Tuning an antibody against a DUF503 protein

A histidine near the end of a helix sits in the middle of this site, where the heavy and light chains of an antibody Fv meet its surface. The target is a DUF503 domain-containing protein from a Gammaproteobacteria bacterium, and the sequence may cover just one domain. Every structure and binding effect described here, however believable, is calculated and has not been measured.

Target sequence: MHAESLQIDFHLPGCRSLKEKRRRLARLRDKFGRVTNMAVCESGQNDLYDRAQWTFLAIASSEKIVQKTIQEVCEWSAHTLDATIVRVHREHIA

Starting antibody: VH: EVQLQQSGPELVKPGASVKMSCKASGYGFLYHFIHWNKQSHGKSLEWIGYIFPEFGFIGYNHKFKGKATLTVDKSSSTAYMDVRTLTSEDSAVYYCGRRVNVGIDYWGQGTTLTVSS VL: DVLMTQTPLSLPVSLGDQASISCRSSQTVQDDLGDNYLEWYLQKPGQSPKLLIYKGSNRASGVPDRFSGSGSGTDFTLKISRVEAEDLGVYYCFQTKIGPYTFGGGTKLEIK

A model of the two together, with the target as the first chain:
């Protein structure tokens, strides 16, 4: 069993309300919240309109599957969200 | 200001390898994908692949898998592409670019590779 | 691989004319949330490409409003309302929904 967490800090240029922040970032939960080998939550910077921290936990029987899952989160987030990645942190769990 | 400075032109013989560079400045190099594209003379662009510098995640166009190798040096904010077993079909201008959600918003100036016997 | 077909291949114009360039994909480049993974780039002679339009219809920063993108799914159009000399060069569409990402063959905008 292999498990890793990925924490992403985002900057949302021009975002001026929590409603707008939720709107821009809802796609993360829509995209990854139904992935059976993953848990997803907003994990910090909740009070700032233009900042967010999200944490993703991937678990699988092989390290390659976990790494590919983490890669897909990074690629999709950087490619699709109306937000900028400003920091990532990855941690080995198991 | 965001800049991507690519290494100078290369003239090489068939069968050799070349390693070209793309030095980034003016942004958070570690947290943005770098994409590489090929443009043969008088032809369209062809996507080679990407690399995510912080984790070394790489995606290749299957046409370039085994032909091109993407790497980074985090400490120098430099991306590299190694092209092996060169033939005349590899003669092209090669571009690096920073990709964000809106597209490749900054491109290097290109590295011209000429493979000549 | 997704084939991107641009028409015309060459588009001669007079300055001040309207120009229209088509890009068609062999598979949809629109996702289930309605986003079109289609970009337009301009490459002037001797220069690197420059991003003009993203997600089918949005102008990149600093791009004049005489440029507009439209379309969805498999059929996209770039329009220039009044061509200026700095608009001359080769225009490429580019899809990023389905790997490998693919460019169109290009449309050269040139003076009559």
């Amino acid at each position: 069993m292999h498990a890793e967490s990925l924490q992403i800090d985002f900057h949302l240029p021009g975002c001026r309300s929590l409603k707008e922040k939720r709107r821009r970032l809802a796609r993360l939960r829509d995209k990854f919240g139904r992935v059976t080998n993953m848990a997803v939550c907003e994990s910090g910077q909740n009070d700032l309109y233009d900042r967010a921290q999200w944490t993703f936990l991937a678990i699988a029987s092989s390290e390659k599957i976990v790494q590919k899952t983490i890669q897909e989160v990074c690629e999709w987030s950087a490619h699709t969200l109306d937000a900028t990645i400003v920091r990532v942190h990855r941690e080995h769990i198991a | 200001e965001v800049q991507l400075q690519q290494s100078g032109p290369e003239l090489v013989k068939p069968g050799a390898s070349v390693k070209m560079s793309c030095k980034a400045s003016g942004y958070g190099f570690l947290y943005h994908f770098i994409h590489w594209n090929k443009q043969s003379h008088g032809k369209s662009l062809e996507w080679i692949g990407y690399i995510f510098p912080e984790f070394g995640f790489i995606g290749y166009n299957h046409k370039f898998k085994g032909k091109a190798t993407l790497t980074v040096d985090k400490s120098s904010s430099t991306a590299y592409m190694d092209v092996r077993t060169l033939t005349s079909e590899d003669s092209a201008v090669y571009y690096c670019g920073r990709r964000v959600n809106v597209g490749i918003d900054y491109w290097g100036q290109g590295t011209t590779l000429t493979v000549s016997s | 691989d997704v084939l991107m077909t641009q028409t015309p291949l060459s588009l001669p114009v007079s300055l001040g004319d309207q120009a229209s360039i088509s890009c068609r994909s062999s598979q949809t480049v629109q996702d289930d949330l309605g986003d079109n993974y289609l970009e337009w780039y301009l490459q002037k002679p001797g220069q690197s490409p420059k991003l003009l339009i993203y997600k089918g219809s949005n102008r990149a920063s600093g791009v004049p409003d005489r440029f507009s993108g439209s379309g969805s799914g498999t059929d996209f159009t770039l329009k220039i309302s009044r061509v200026e000399a700095e608009d001359l060069g080769v225009y490429y569409c580019f899809q990023t929904k389905i790997g490998p990402y693919t460019f169109g063959g290009g449309t050269k905008l040139e003076i009559k």

Numbering runs sequentially along each chain, not by an antibody scheme. Antibody positions are labelled heavy-chain or light-chain.

The histidine is the target's H79. At the start, the heavy-chain CDR-H3 loop and parts of the light chain surround it. Heavy-chain aromatics cover the preceding helix around target C74 and a strand around V88, while light-chain aspartates pair with target R27. Each design is made from the best so far, called the baseline, and compared with it.

Heavy-chain N101Q lowers predicted affinity. The asparagine, in CDR-H3, lies against target H79 and L81 and hydrogen bonds to the L81 backbone. Glutamine keeps the H79 contact and a backbone bond to target A78 but loses L81 altogether. Its extra methylene probably carries the amide past its partner, so the asparagine stays.

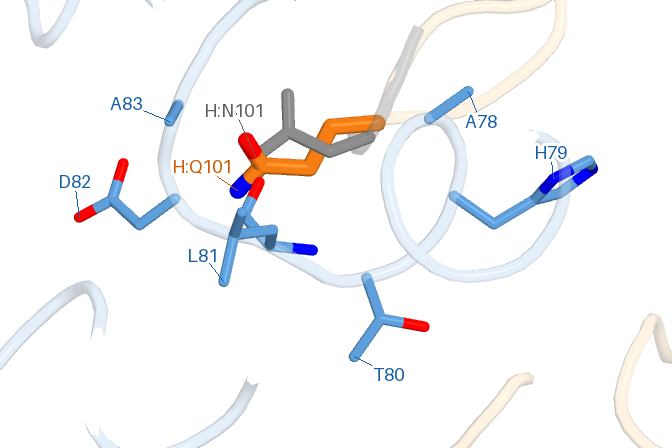
Heavy-chain N101Q beside target residues A78 to A83, with the old side chain gray, the new one orange and the target blue. The close-ups each come from a single predicted structure, whose polar contacts are dashed; the text goes by what most predictions agree on, which may be fewer bonds.

Light-chain K55Y sharply reduces predicted binding. This CDR-L2 lysine hydrogen bonds to the backbone of target T80, but also sits near R27, a like charge. Tyrosine removes that pairing and bonds to the backbone of both H79 and T80. Elsewhere, however, light-chain T96 stops nestling against H79 and light-chain Y101 loses its bond to target E75. The ring may disturb the neighboring fit more than its own bonds repay.

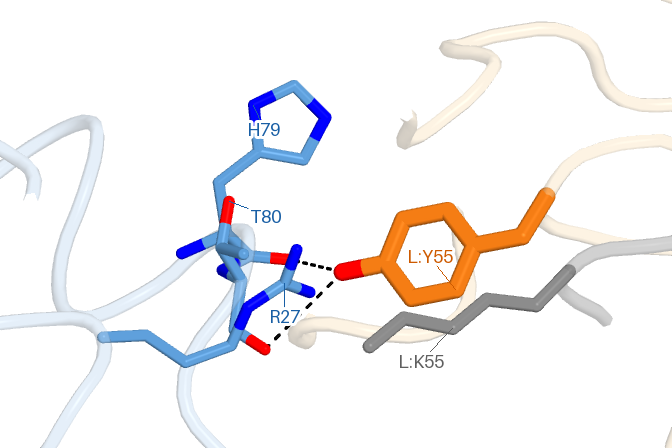
Light-chain K55Y with target R27, H79 and T80.

With heavy-chain F57S, predicted affinity is higher. The CDR-H2 phenylalanine rests on target I70, Q71 and C74, whereas the serine hydrogen bonds to E75. The antibody shifts its pose. Heavy-chain Y31 trades target V86 and R87 for C74 and a hydrogen bond to R90, and heavy-chain H32 bonds to the I85 backbone. Removing the bulky ring seems to let the loops settle differently. This design becomes the baseline.

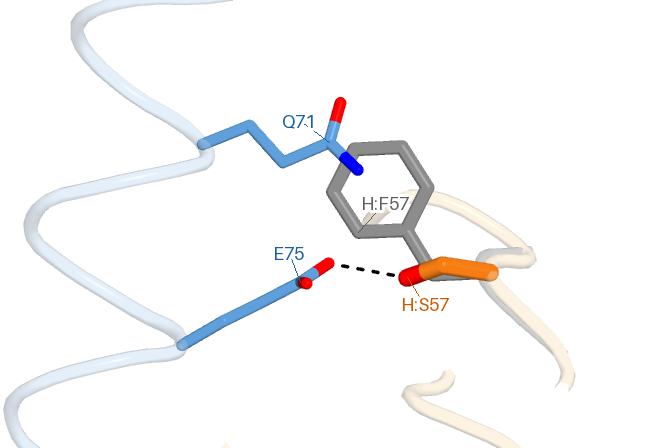
Heavy-chain F57S with target Q71 and E75, the old antibody laid onto the new pose.

Heavy-chain Y31M is disfavored by the calculation. In CDR-H1, methionine keeps the tyrosine's contacts with target C74 and V88 and adds I85, but cannot replace its hydrogen bond to R90. Heavy-chain F55 also loses touch with target I70 and R90. A flexible, greasy side chain apparently does only part of the tyrosine's job.

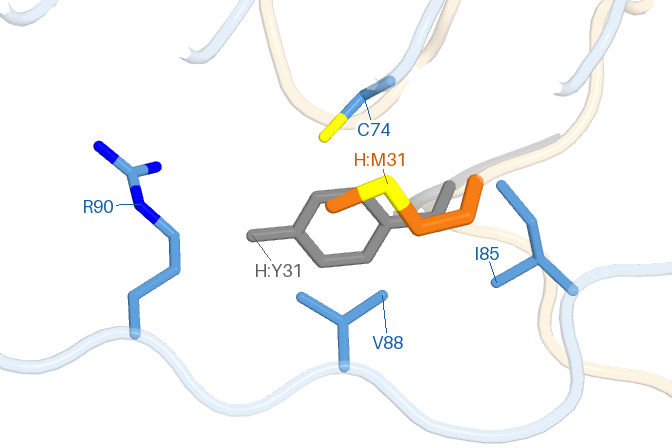
Heavy-chain Y31M with target C74, I85, V88 and R90.

For heavy-chain I104K, the predicted effect is positive. Neither residue makes steady contact with the target, so the gain is presumably indirect, perhaps through the shape of CDR-H3. Heavy-chain R98 gains a hydrogen bond to target T84, and heavy-chain Y31 reaches I85. Heavy-chain N101 bonds to the target S77 backbone while giving up its backbone bond to A78 and its snug fit against L81. The baseline now carries both F57S and I104K.

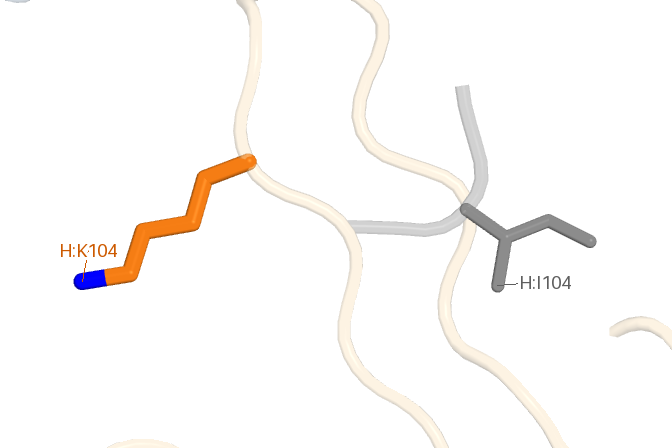
Heavy-chain I104K, the old antibody laid onto the new pose, with no target residue near enough to draw.

Heavy-chain G56D leaves predicted binding essentially unchanged. This CDR-H2 position has no lasting target contact as glycine or aspartate, so the new charge has no evident partner. A distant contact appears between light-chain L33 and target D30, with no clear benefit, and the baseline is kept.

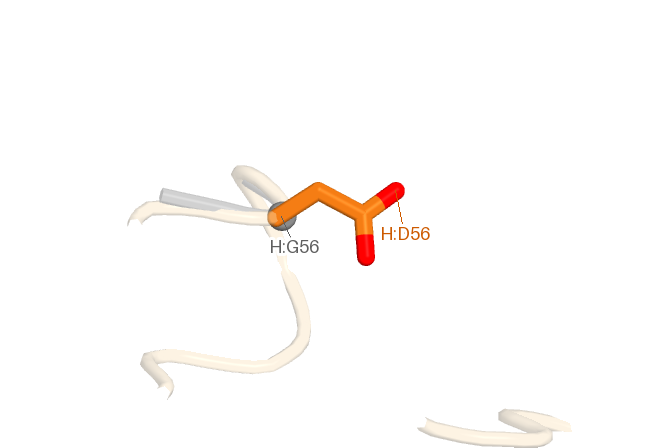
Heavy-chain G56D, with no target residue in drawing range.

The predicted effect of light-chain D35Y is neutral. The CDR-L1 aspartate forms a salt bridge with target R27, and tyrosine replaces it with close contact against R27 and T80. The added surface may offset the lost charge pair. Hydrogen bonds from heavy-chain R98 to target T84 and from light-chain Y54 to target D82 also disappear without apparent cost. The substitution is not carried forward.

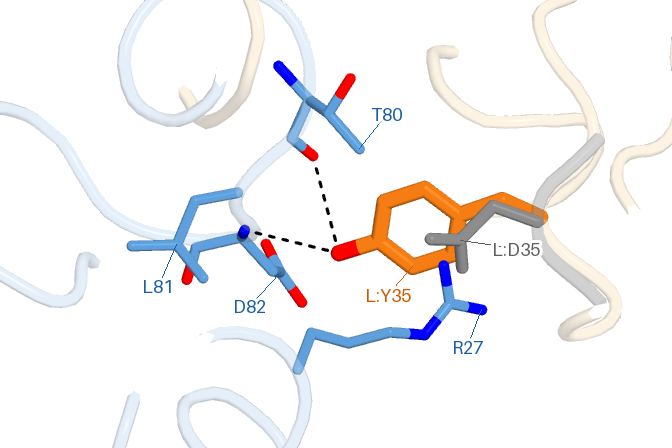
Light-chain D35Y with target R27, T80, L81 and D82.

Light-chain K55E makes predicted affinity much lower. Glutamate cannot donate the lysine's hydrogen bond to the target T80 backbone and finds no steady contact of its own. Heavy-chain CDR-H3 also loses contacts with target A83 and T84. Since tyrosine keeps a bond to T80 and still fares badly, the position probably needs more than a donor. Lysine's slim shape and positive charge may both suit a spot close to backbone carbonyls and target D82.

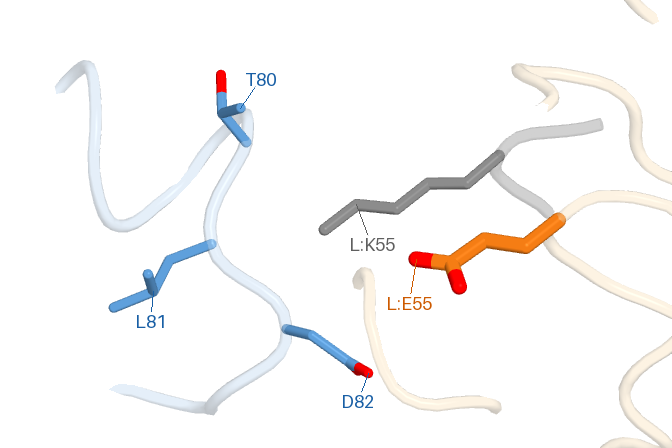
Light-chain K55E with target T80, L81 and D82.

Predicted binding is reduced by heavy-chain Y31N. Asparagine still touches target I85 and V88, but loses C74 and the hydrogen bond to R90. It can form hydrogen bonds, yet seems too short to span this patch. A salt bridge gained between light-chain D31 and target R27 does not make up the difference.

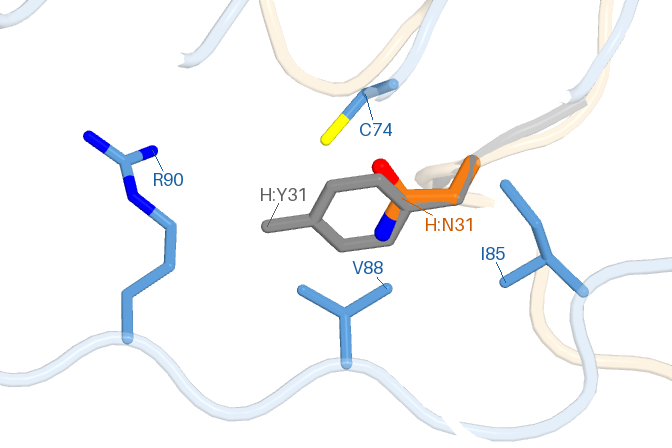
Heavy-chain Y31N with target C74, I85, V88 and R90.

Light-chain G34D makes no real difference to predicted affinity. The CDR-L1 glycine only grazes target R27. An aspartate could in principle pair with that arginine, but in the model it makes no steady target contact. Being near an opposite charge does not guarantee a salt bridge, and the glycine remains.

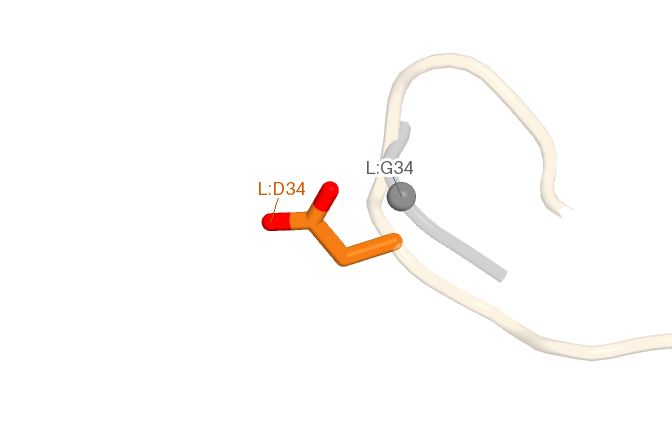
Light-chain G34D, shown without target residues because none is close enough.

Light-chain G56A is neither favored nor disfavored by the calculation. Both residues stay clear of the target in CDR-L2. The bonds to target T84 and D82 drop out again, as they do with light-chain D35Y, which suggests that they contribute little. The baseline stands.

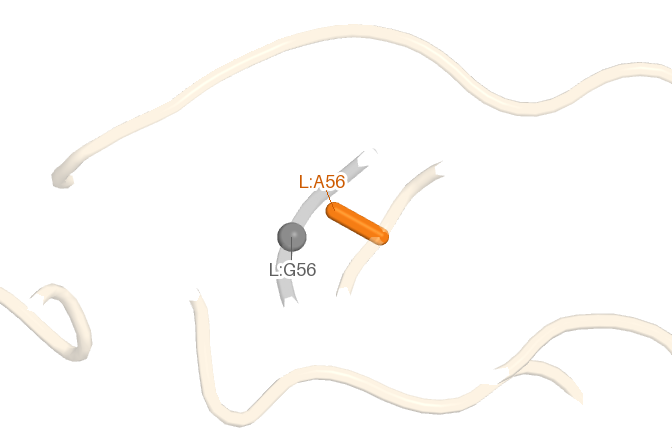
Light-chain G56A, too far from the target for any of its residues to be drawn.

With heavy-chain R99Y, predicted binding is about the same. The CDR-H3 arginine hydrogen bonds to the backbone of target H79, while tyrosine leans against the histidine instead. The bonds to target T84 and D82 are lost here too. A polar contact and an aromatic one appear roughly interchangeable at this position, and the arginine is retained.

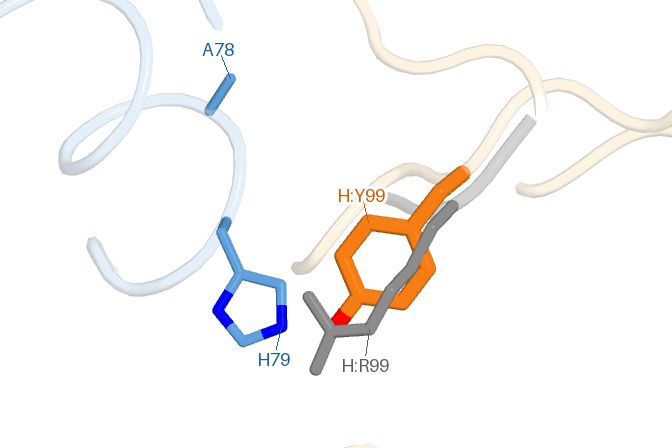
Heavy-chain R99Y with target A78 and H79.

Heavy-chain F55L has a strongly negative predicted effect. In the baseline, this CDR-H2 ring covers target I70, Q71 and C74 along the helix, but leucine reaches only Q71. Heavy-chain Y31 also leaves target C74 for V86 and R87, and CDR-H3 loses its hold on T84. Leucine is hydrophobic too, so the likely shortfall is the broad, flat face of the ring.

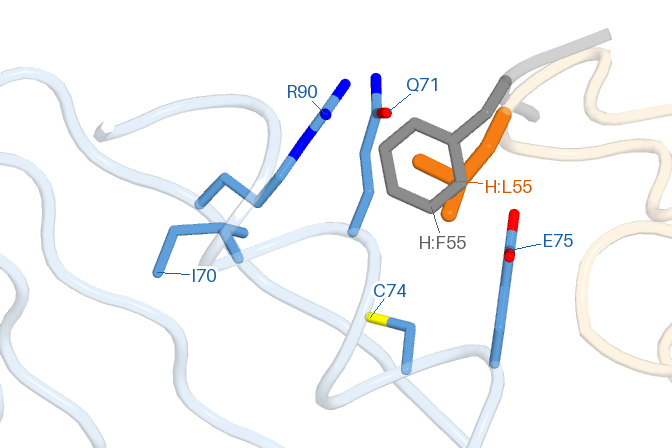
Heavy-chain F55L with target I70, Q71, C74, E75 and R90.

Predicted affinity is lower with heavy-chain Y31G. Glycine merely brushes target A78, I85 and V88, and both the C74 contact and the R90 hydrogen bond are gone. Heavy-chain E54 and F55 pick up contacts with the target strand, but these apparently cannot stand in for the missing ring.

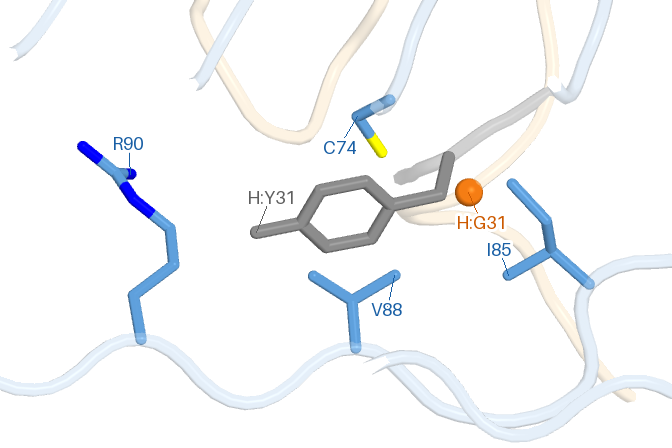
Heavy-chain Y31G with target C74, I85, V88 and R90.

Heavy-chain F52W is heavily disfavored by the calculation. Tryptophan keeps this CDR-H2 phenylalanine's contacts with target C74, E75 and A78, and extends to I85. Its neighbors change, though: heavy-chain Y31 moves off target C74 toward V86 and R87, and heavy-chain E54 loses its salt bridge with R90. The larger ring probably crowds a space that phenylalanine already fills.

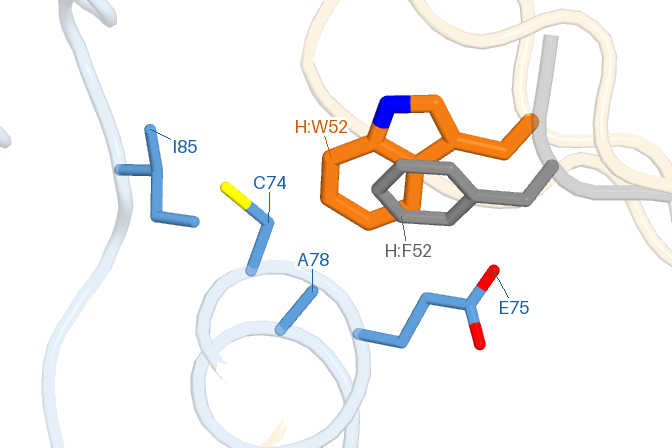
Heavy-chain F52W with target C74, E75, A78 and I85.

Heavy-chain S57L greatly reduces predicted binding. Leucine gives up the hydrogen bond to target E75 and sits against Q71, and the pose shifts. Heavy-chain Y31 returns to target V86 and R87, much as in the starting design, and both it and heavy-chain F52 lose C74. Phenylalanine and leucine each trail serine here, which points to a need for a small, polar side chain.

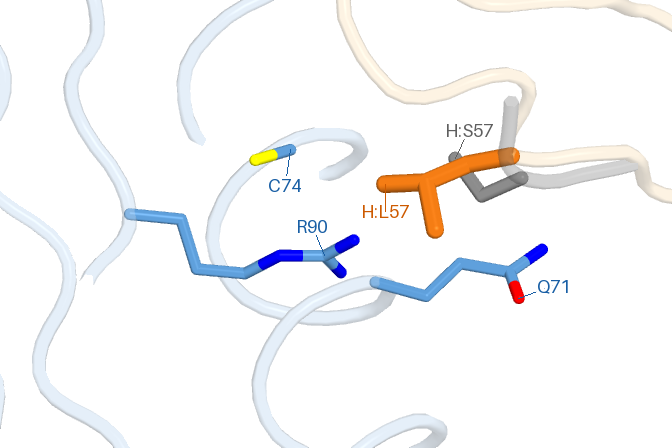
Heavy-chain S57L with target Q71, C74 and R90, the old antibody laid onto the new pose.

For heavy-chain Y31D, predicted affinity is far lower. Like asparagine, aspartate touches target I85 and V88 but misses C74 and R90, so its charge goes unpaired beside hydrophobic residues. Light-chain Y37 also loses its contacts with target H79 and T80. Every replacement tried at heavy-chain 31 lacks the bond to R90, and the cost of shedding water from a carboxylate may explain this steeper drop.

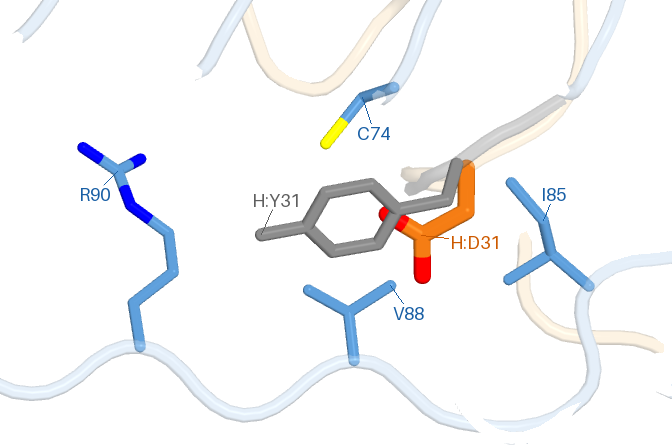
Heavy-chain Y31D with target C74, I85, V88 and R90.

The best design overall carries heavy-chain F57S/I104K. Its predicted binding is improved over the start, and its interface is modelled with confidence.

Final antibody: VH: EVQLQQSGPELVKPGASVKMSCKASGYGFLYHFIHWNKQSHGKSLEWIGYIFPEFGSIGYNHKFKGKATLTVDKSSSTAYMDVRTLTSEDSAVYYCGRRVNVGKDYWGQGTTLTVSS VL: DVLMTQTPLSLPVSLGDQASISCRSSQTVQDDLGDNYLEWYLQKPGQSPKLLIYKGSNRASGVPDRFSGSGSGTDFTLKISRVEAEDLGVYYCFQTKIGPYTFGGGTKLEIK

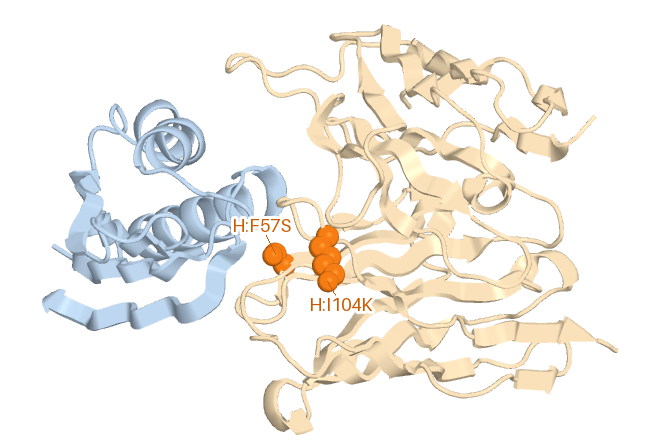
The whole final complex, with the target pale blue, the antibody pale orange and the side chains changed from the start as orange spheres.

Against this target, the predictions favor a closely fitted set of aromatics around C74. That means phenylalanines at heavy-chain 52 and 55 to cover the helix, and a tyrosine at heavy-chain 31 that spans C74, I85 and V88 and bonds to R90. Beside them, heavy-chain 57 does best with a small serine that bonds to target E75. Around target H79 and the loop that follows, the predictions favor polar side chains that meet the backbone: asparagine at heavy-chain 101 and lysine at light-chain 55. Lysine at heavy-chain 104 is preferred as well, apparently for an indirect reason.

The calculation is more forgiving at heavy-chain 99 and toward target R27, where tyrosine can replace a charged partner. It disfavors bulk at heavy-chain 57, a larger ring at heavy-chain 52, and loss of the ring at heavy-chain 31 or 55. Also best avoided are a longer amide at heavy-chain 101, tyrosine at light-chain 55, and an acid at either light-chain 55 or heavy-chain 31.